Fitting a helical minibinder to a SnoaL-like domain

This site poses a mixed chemical problem: hydrophobic side chains from the target's helices and strands lie beside charged residues and loops with exposed backbone groups. A binder has to cover the greasy surface while accommodating its polar neighbours. The target is a SnoaL-like domain-containing protein from Alphaproteobacteria, possibly one domain of a larger chain, and the binder is an 87-residue minibinder.

Target sequence: MSKGDAQGIVDLFAPDGVIFDPVGSQERRGKELFDFFQGSFEAMGGFIEMRLEGEVRIAGDYGAAAFVARMTIDGQDMIVETLDVMKFDENGKIASTHNYWGATNVKAGRKPEKLA

Starting binder: SDDAAAAAFFSSDEDADLLRRFRRILDRMDRFFERRRGGDDDEEEWQEIVDELLALKKETLDDGGNSPVVREVRREASFLLYALFMQ

Predicted complex (target, then binder):
Amino acid sequence: MSKGDAQGIVDLFAPDGVIFDPVGSQERRGKELFDFFQGSFEAMGGFIEMRLEGEVRIAGDYGAAAFVARMTIDGQDMIVETLDVMKFDENGKIASTHNYWGATNVKAGRKPEKLA
Amino acid sequence: SDDAAAAAFFSSDEDADLLRRFRRILDRMDRFFERRRGGDDDEEEWQEIVDELLALKKETLDDGGNSPVVREVRREASFLLYALFMQ
């Protein structure tokens, strides 16, 4: 079912759209966007579950949402808690996304399904 | 209800209809993820949700609606599609 769709994701971005994942890392755009998502899916063996935690918040040209991503990397179950802040262009395409997470957001195993 | 309250605040029948449609998609999405957590990985339902969000984005662009409600729904749909494609 959930198989990761790198091209589908890239198609959501504006032509000059960028990702910072995590925030503080070098921006990625163009072919680097596709390579980033495709490489991530390959590293996870084709499985990731990304669930919205709470509601998406939209104000003006920006949106923010928290996610809990569950994945297996090298046989280890992991959870990554992120906060993603997106800016949108006039067509609703993603002009930029700043995905906030760091070492304290990476946890072993699976979190309880209902977080709050 | 939340739909009625939002519609009254924004005062457009078209915006109220869009919000109701969008909230039905959100409810489908919530149920899909609950079933998936219970082991029911319904690929057809996933595809239908994706298709509805894509159609909603395209229709709101093509029909020229540009109220705050229309813009916010279109942007949230993009955010939700991002998450769905990350699955």

All structures and binding effects here are model predictions, not experimental findings. Each candidate is compared with the baseline, meaning the best design so far. At the outset, the binder's fourth helix makes most of the contacts, while its second helix lies near the target strand carrying Glu49 and Arg51.

The first candidate, E34P, leaves predicted affinity about the same and is not kept. Binder Glu34, in the second helix, forms a salt bridge with target Arg51, whereas proline makes no lasting contact. That bridge appears dispensable, although a new hydrogen bond from binder Arg74 to the target's Glu90 backbone may compensate.

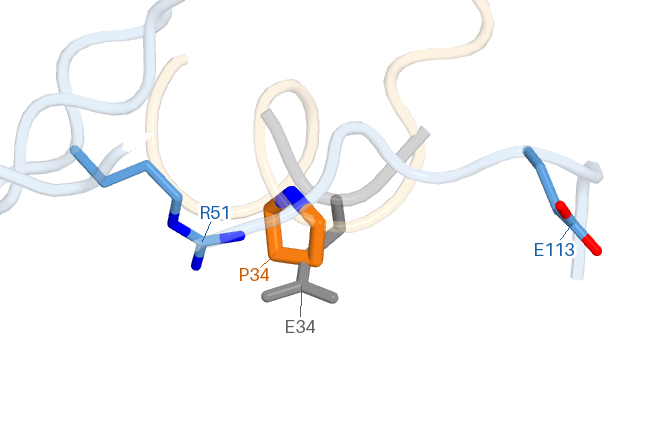
E34P near target Arg51 and Glu113, with the old side chain in gray, the new one in orange and target residues in blue. The close-ups each come from a single predicted structure, whose polar contacts are dashed; some don't hold up in repeat predictions, and the text doesn't count them.

With R37F, predicted affinity rises, and this becomes the baseline. Binder Arg37, also in the second helix, pairs with target Glu49 but sits close to the positive charges of Arg51, Arg70 and Arg110. Phenylalanine instead lies against target Glu49, Met50, Arg51, Val68 and Arg70, and its backbone hydrogen-bonds to Arg70. Relief from repulsion plausibly outweighs the lost salt bridge.

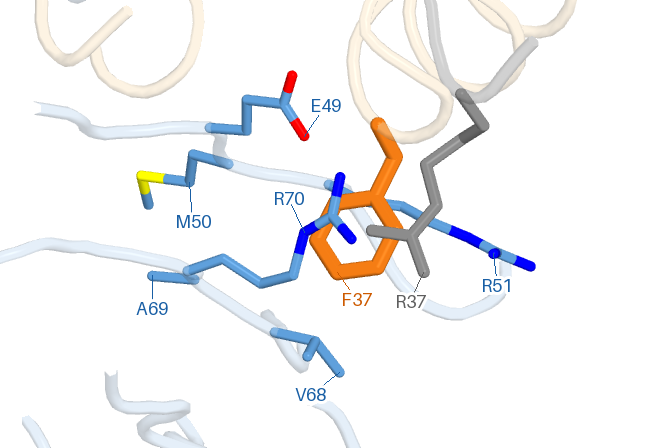
R37F with target Glu49, Met50, Arg51, Val68 and Arg70, the old binder laid onto the new pose.

F33L is predicted to be tolerated, with no gain, so the baseline stands. In the second helix, binder Phe33 rests on target Leu52, while the smaller leucine only grazes Met50. An aromatic ring seems unnecessary here.

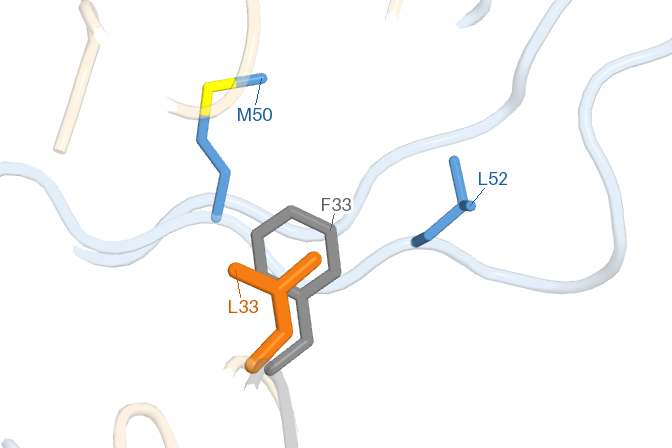
F33L beside target Met50 and Leu52.

For F33Y, predicted affinity is essentially unchanged, and the edit is set aside. Tyrosine contacts target Met50 and Arg51 and hydrogen-bonds to the Met50 backbone. Binder Phe37 meanwhile loses touch with target Glu49 and Arg51, so one set of contacts may simply replace another.

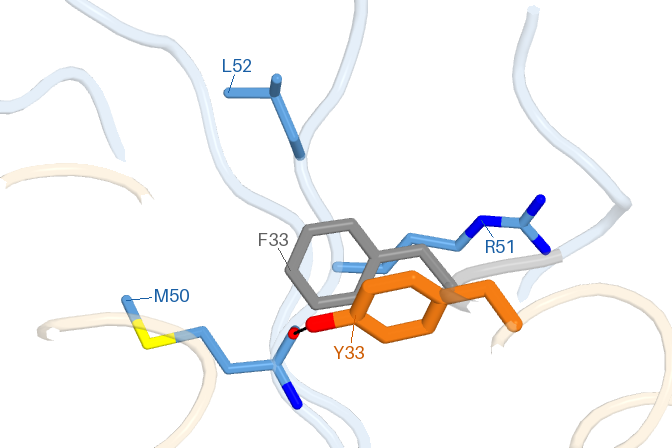
F33Y with target Met50, Arg51 and Leu52.

F33R is predicted to be severely damaging and is rejected. The complex can no longer be modelled with confidence, so there are no new contacts to interpret. Since leucine and tyrosine both pass, the likely trouble is a positive charge on a partly hydrophobic patch next to target Arg51.

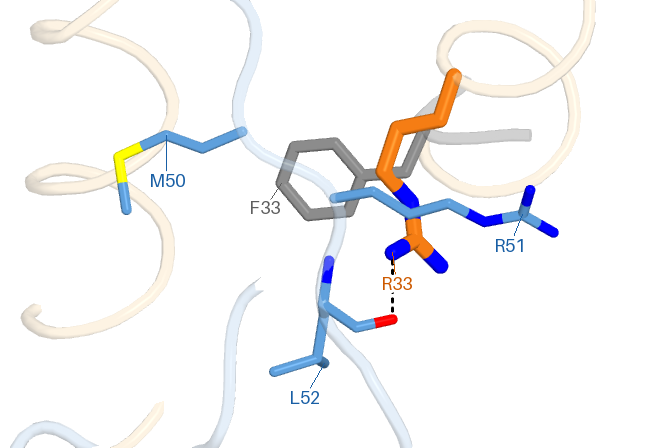
F33R near target Met50, Arg51 and Leu52.

F37Y makes no appreciable difference to predicted affinity, and phenylalanine stays. Tyrosine keeps contact with target Arg51 and Arg70 but gives up the other neighbours and the backbone hydrogen bond, suggesting that those extras contribute little.

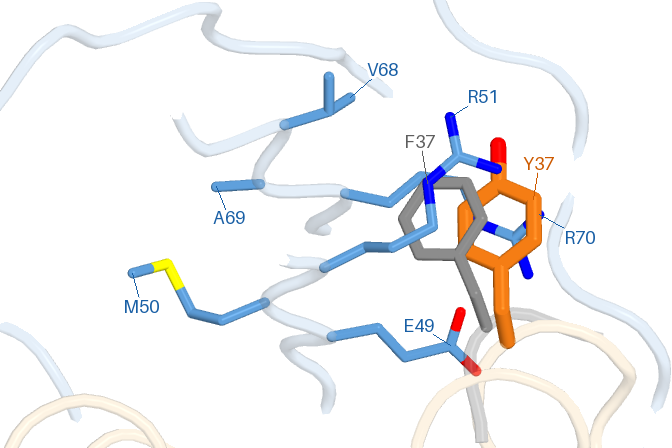
F37Y with the target's Glu49 to Arg51 and Val68 to Arg70 segments.

Predicted affinity falls with Y82L, which is discarded. Binder Tyr82 projects from the fourth helix onto target Ile9, Phe37 and Met86. Leucine reaches Ile9 and Met50 but loses the other two, so it is probably too short to fill this hydrophobic pocket.

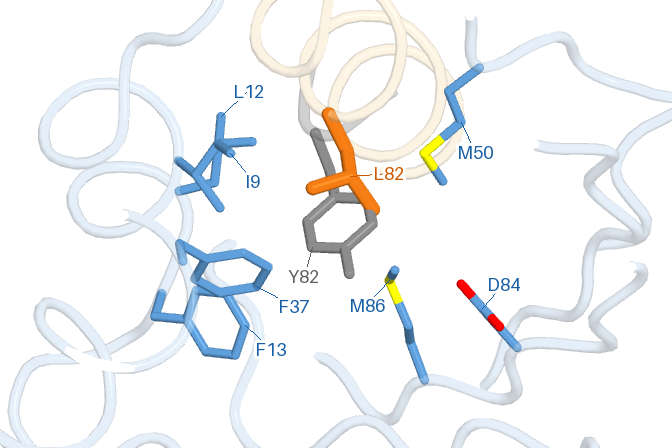
Y82L among target Ile9, Phe37, Met50 and Met86.

The next candidate combines M29E, D41W and E72P; predicted affinity holds level, and none is carried forward. Binder position 29 loses a faint contact with target Leu52, loop position 41 still only brushes target Met1, and proline at 72 touches target Ile58 as glutamate does. Small gains and losses elsewhere may cancel, and the individual effects cannot be separated.

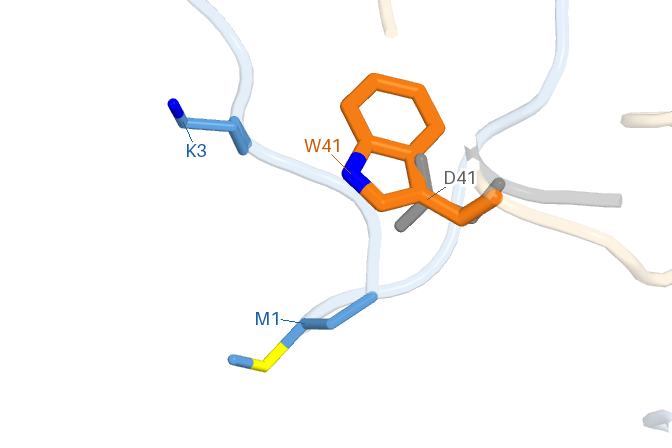
D41W near target Met1 and Lys3.

W46Y is predicted to be advantageous and enters the baseline. Binder Trp46, in the third helix, leans on target Lys3, which the smaller tyrosine hardly reaches. A few other contacts disappear too, so the interface does not explain the improvement.

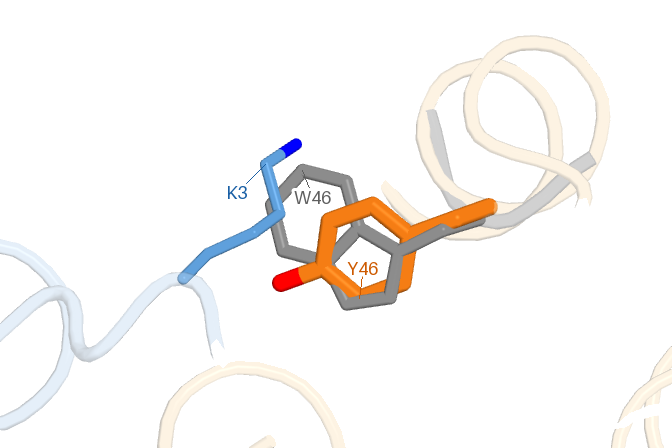
W46Y beside target Lys3.

Predicted affinity is higher with R75N, which is carried forward. Binder Arg75, in the fourth helix, forms a salt bridge with target Asp61, hydrogen-bonds to the Gly60 backbone and touches Phe88. Asparagine retains the latter two interactions. Binder Arg71 takes over the salt bridge, and binder Glu72 gains its own hydrogen bond to target Gly60. The shorter side chain may let its neighbours settle against this loop.

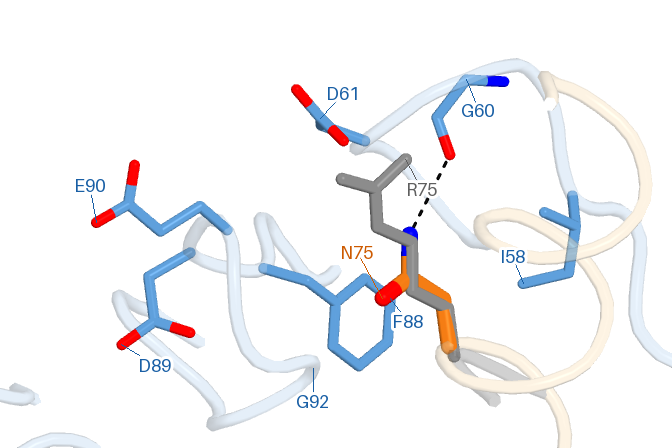
R75N with target Ile58, Gly60, Asp61 and Phe88.

When N75R, E76A and M86F are made together, predicted affinity falls sharply, and the baseline stays. Arginine reclaims target Asp61, while binder Arg71 and Glu72 lose their polar links to that loop. Alanine at 76 keeps target Val56 but loses Ile58. Phenylalanine at 86 adds target Ile48 to the contacts of methionine, possibly crowding the pocket. Undoing R75N probably contributes, but the blame cannot be apportioned.

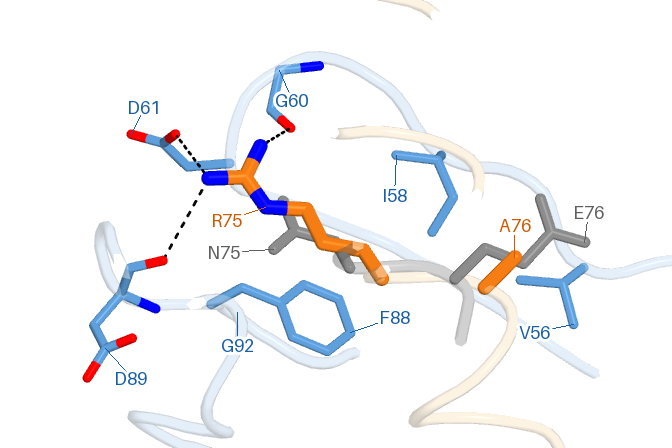
N75R and E76A with target Val56, Ile58, Gly60, Asp61 and Phe88.

N75D gives lower predicted affinity and is dropped. Aspartate still touches target Phe88, but both it and binder Glu72 lose their hydrogen bonds to the Gly60 backbone. Although shaped like asparagine, it has no side-chain donor and brings a negative charge near target Asp61, either of which could explain the loss.

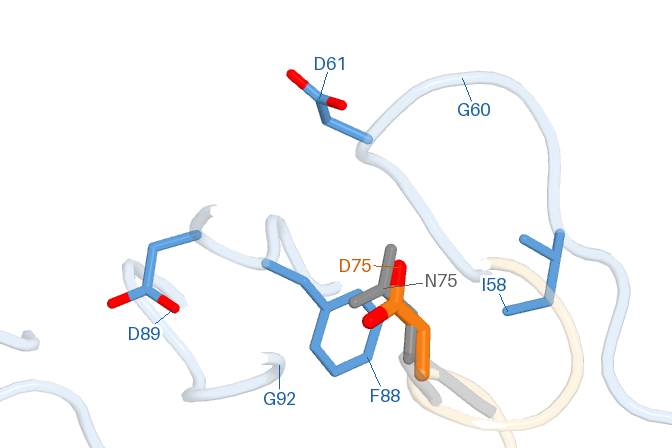
N75D with target Gly60, Asp61 and Phe88.

Taken together, G38M, R74L and F85H are predicted to be damaging, and they are not adopted. Binder position 38 stays clear of the target. Leucine at 74 trades the hydrogen bond to the target's Glu90 backbone for contact with Gly92. Histidine at 85 keeps the backbone hydrogen bond to target Asp5 but loses Leu12. Poorer hydrophobic coverage is one possible cause, though no edit is tested alone.

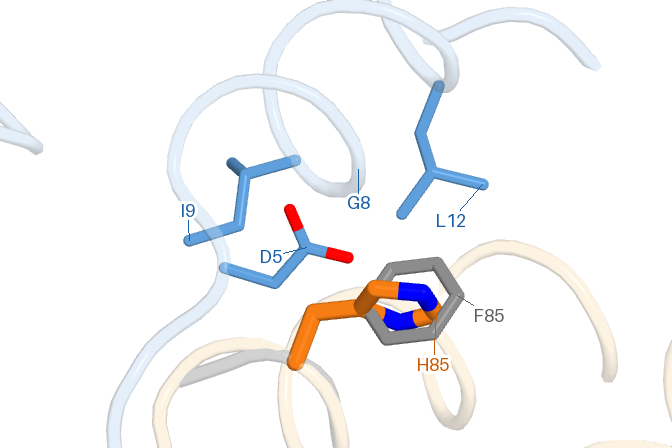
F85H against target Asp5, Gly8, Ile9 and Leu12.

With G38V, N75A and Y82N, predicted affinity is much lower, so this candidate is also discarded. Binder position 38 again makes no contact, and alanine at 75 loses the hydrogen bond to target Gly60. Asparagine at 82 loses target Ile9, Phe37 and a hydrogen bond to Asn99, leaving a small polar group among Leu12, Met86 and Ile94. Binder Phe85 also parts from target Asp5. The losses at 75 and 82 are both plausible contributors.

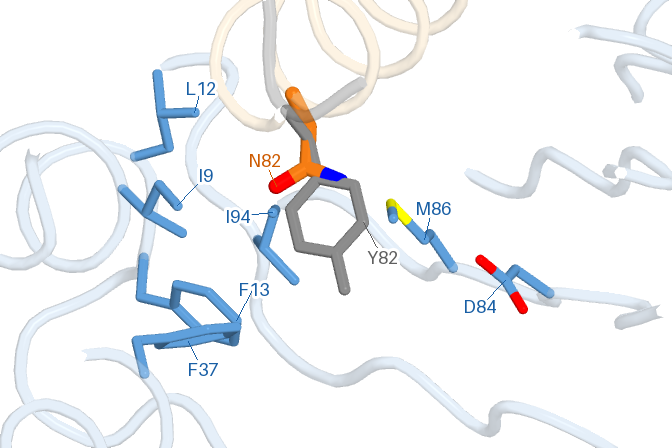
Y82N among target Ile9, Leu12, Phe37, Met86 and Ile94.

The combination of R36A, L56I and A83L raises predicted affinity and becomes the baseline. Binder position 36 gives up a marginal contact with target Ile48, and position 56 is off the interface before and after. In the fourth helix, Ala83 touches only target Phe67, while leucine also reaches Met50 and Arg51. Better filling of that space is a reasonable explanation, but the other two edits may share the credit.

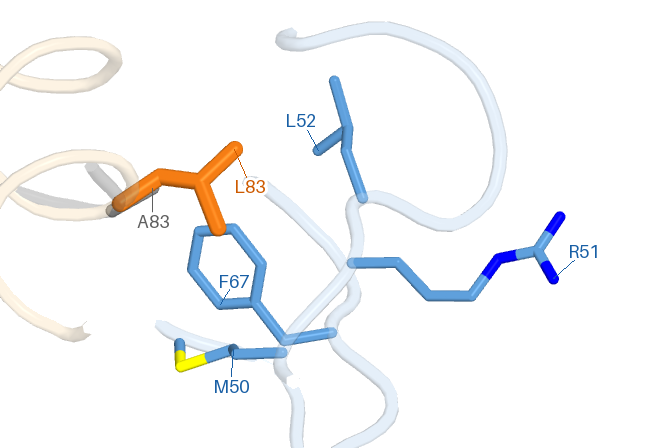
A83L with target Met50, Arg51, Leu52 and Phe67.

D40E is predicted to be neutral and is left out. Neither acid at this binder loop position contacts the target consistently, and the charge is conserved.

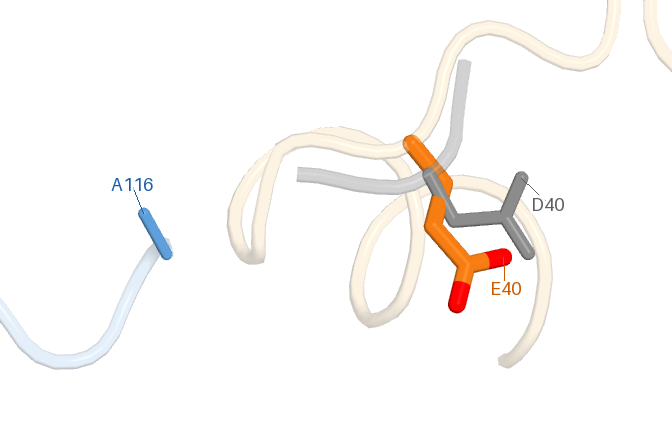
D40E with target Ala116.

Predicted affinity drops steeply with N75T, so asparagine remains. Threonine keeps target Ile58, Phe88 and the hydrogen bond to Gly60, and also touches Asp61. Elsewhere, binder Arg74 loses its bond to target Glu90 and binder Phe85 loses side-chain contact with target Asp5. The local contacts do not account for so large a fall, though a beta-branched residue may disturb how the helix sits.

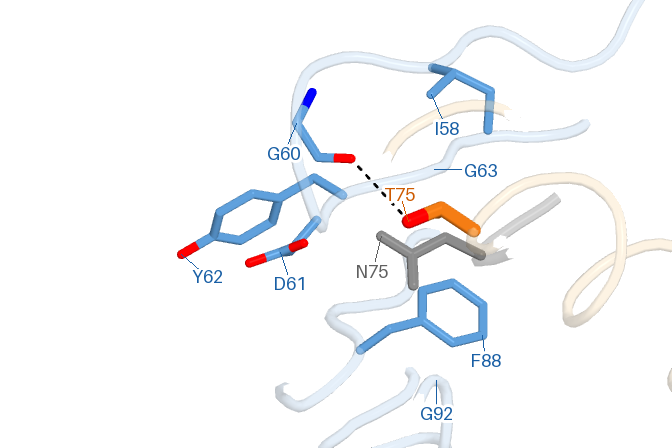
N75T with target Ile58, Gly60, Asp61 and Phe88.

F37Q is predicted to be tolerated without benefit and is not retained. In this baseline, binder Phe37 touches only target Arg51. Glutamine makes no persistent contact, while binder Phe33 and Gln87 engage that arginine instead. This suggests that the earlier gain at position 37 owes more to removing a positive charge than to adding a ring.

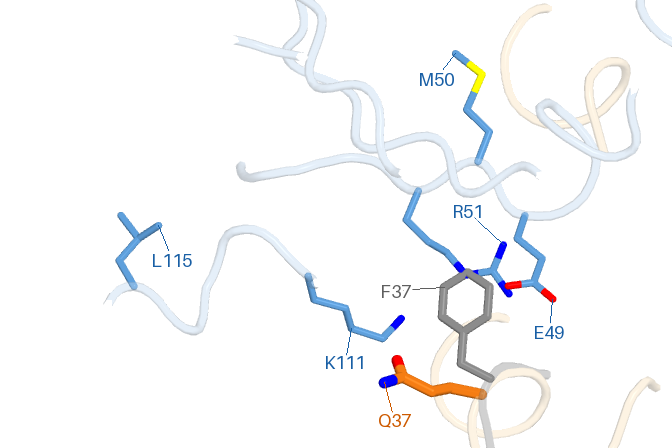
F37Q near target Glu49, Met50 and Arg51.

Tried on the current baseline, F37Y again leaves predicted affinity about level, and phenylalanine is kept. Tyrosine moves from target Arg51 toward the target's C-terminal tail, hydrogen-bonding to the Pro112 backbone and touching Lys114. Binder Phe33 and Gln87 once more cover Arg51, so the arrangements appear interchangeable.

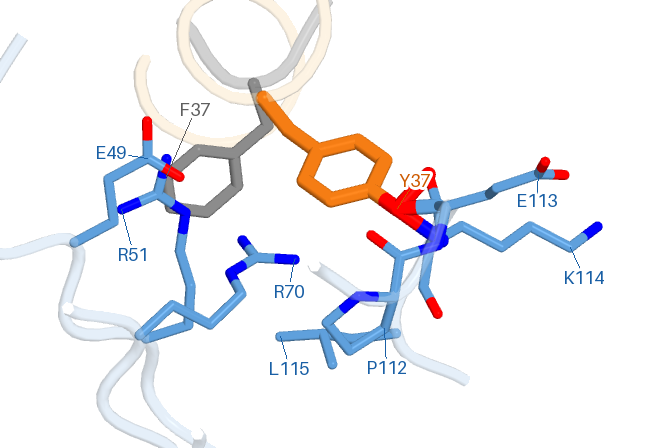
F37Y with target Arg51, Pro112 and Lys114.

The best design overall carries R36A, R37F, W46Y, L56I, R75N and A83L. Its predicted affinity is much higher than that of the starting binder, and its interface is modelled with confidence.

Final binder: SDDAAAAAFFSSDEDADLLRRFRRILDRMDRFFERAFGGDDDEEEYQEIVDELLAIKKETLDDGGNSPVVREVRNEASFLLYLLFMQ

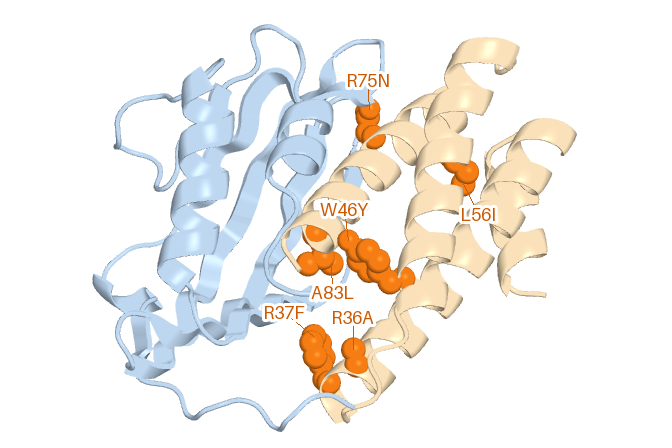
The final complex, with the target in pale blue, the binder in pale orange and side chains that differ from the start as orange spheres.

For this target, the predictions favor a helix with a bulky hydrophobic face. Binder Phe79 sits among target Val56, Ala65, Phe67 and Phe88, although it is never varied. Binder Tyr82, Phe85 and Met86 surround target Ile9, and binder Leu83 covers target Met50 and Phe67. The clearest evidence is at 82, where the large aromatic residue does better than leucine; the choices at 83, 85 and 86 rest on combined edits.

Beside the target's Gly60 and Asp61 loop, the predictions favor asparagine at binder position 75 over arginine, aspartate or threonine, with binder Arg71 supplying the salt bridge. They also prefer tyrosine to tryptophan at binder position 46, for unclear reasons. Binder positions 33 and 37 accept several uncharged side chains. The things to avoid are arginine at either of those positions near target Arg51, an acid or threonine at binder position 75, and a smaller side chain at 82.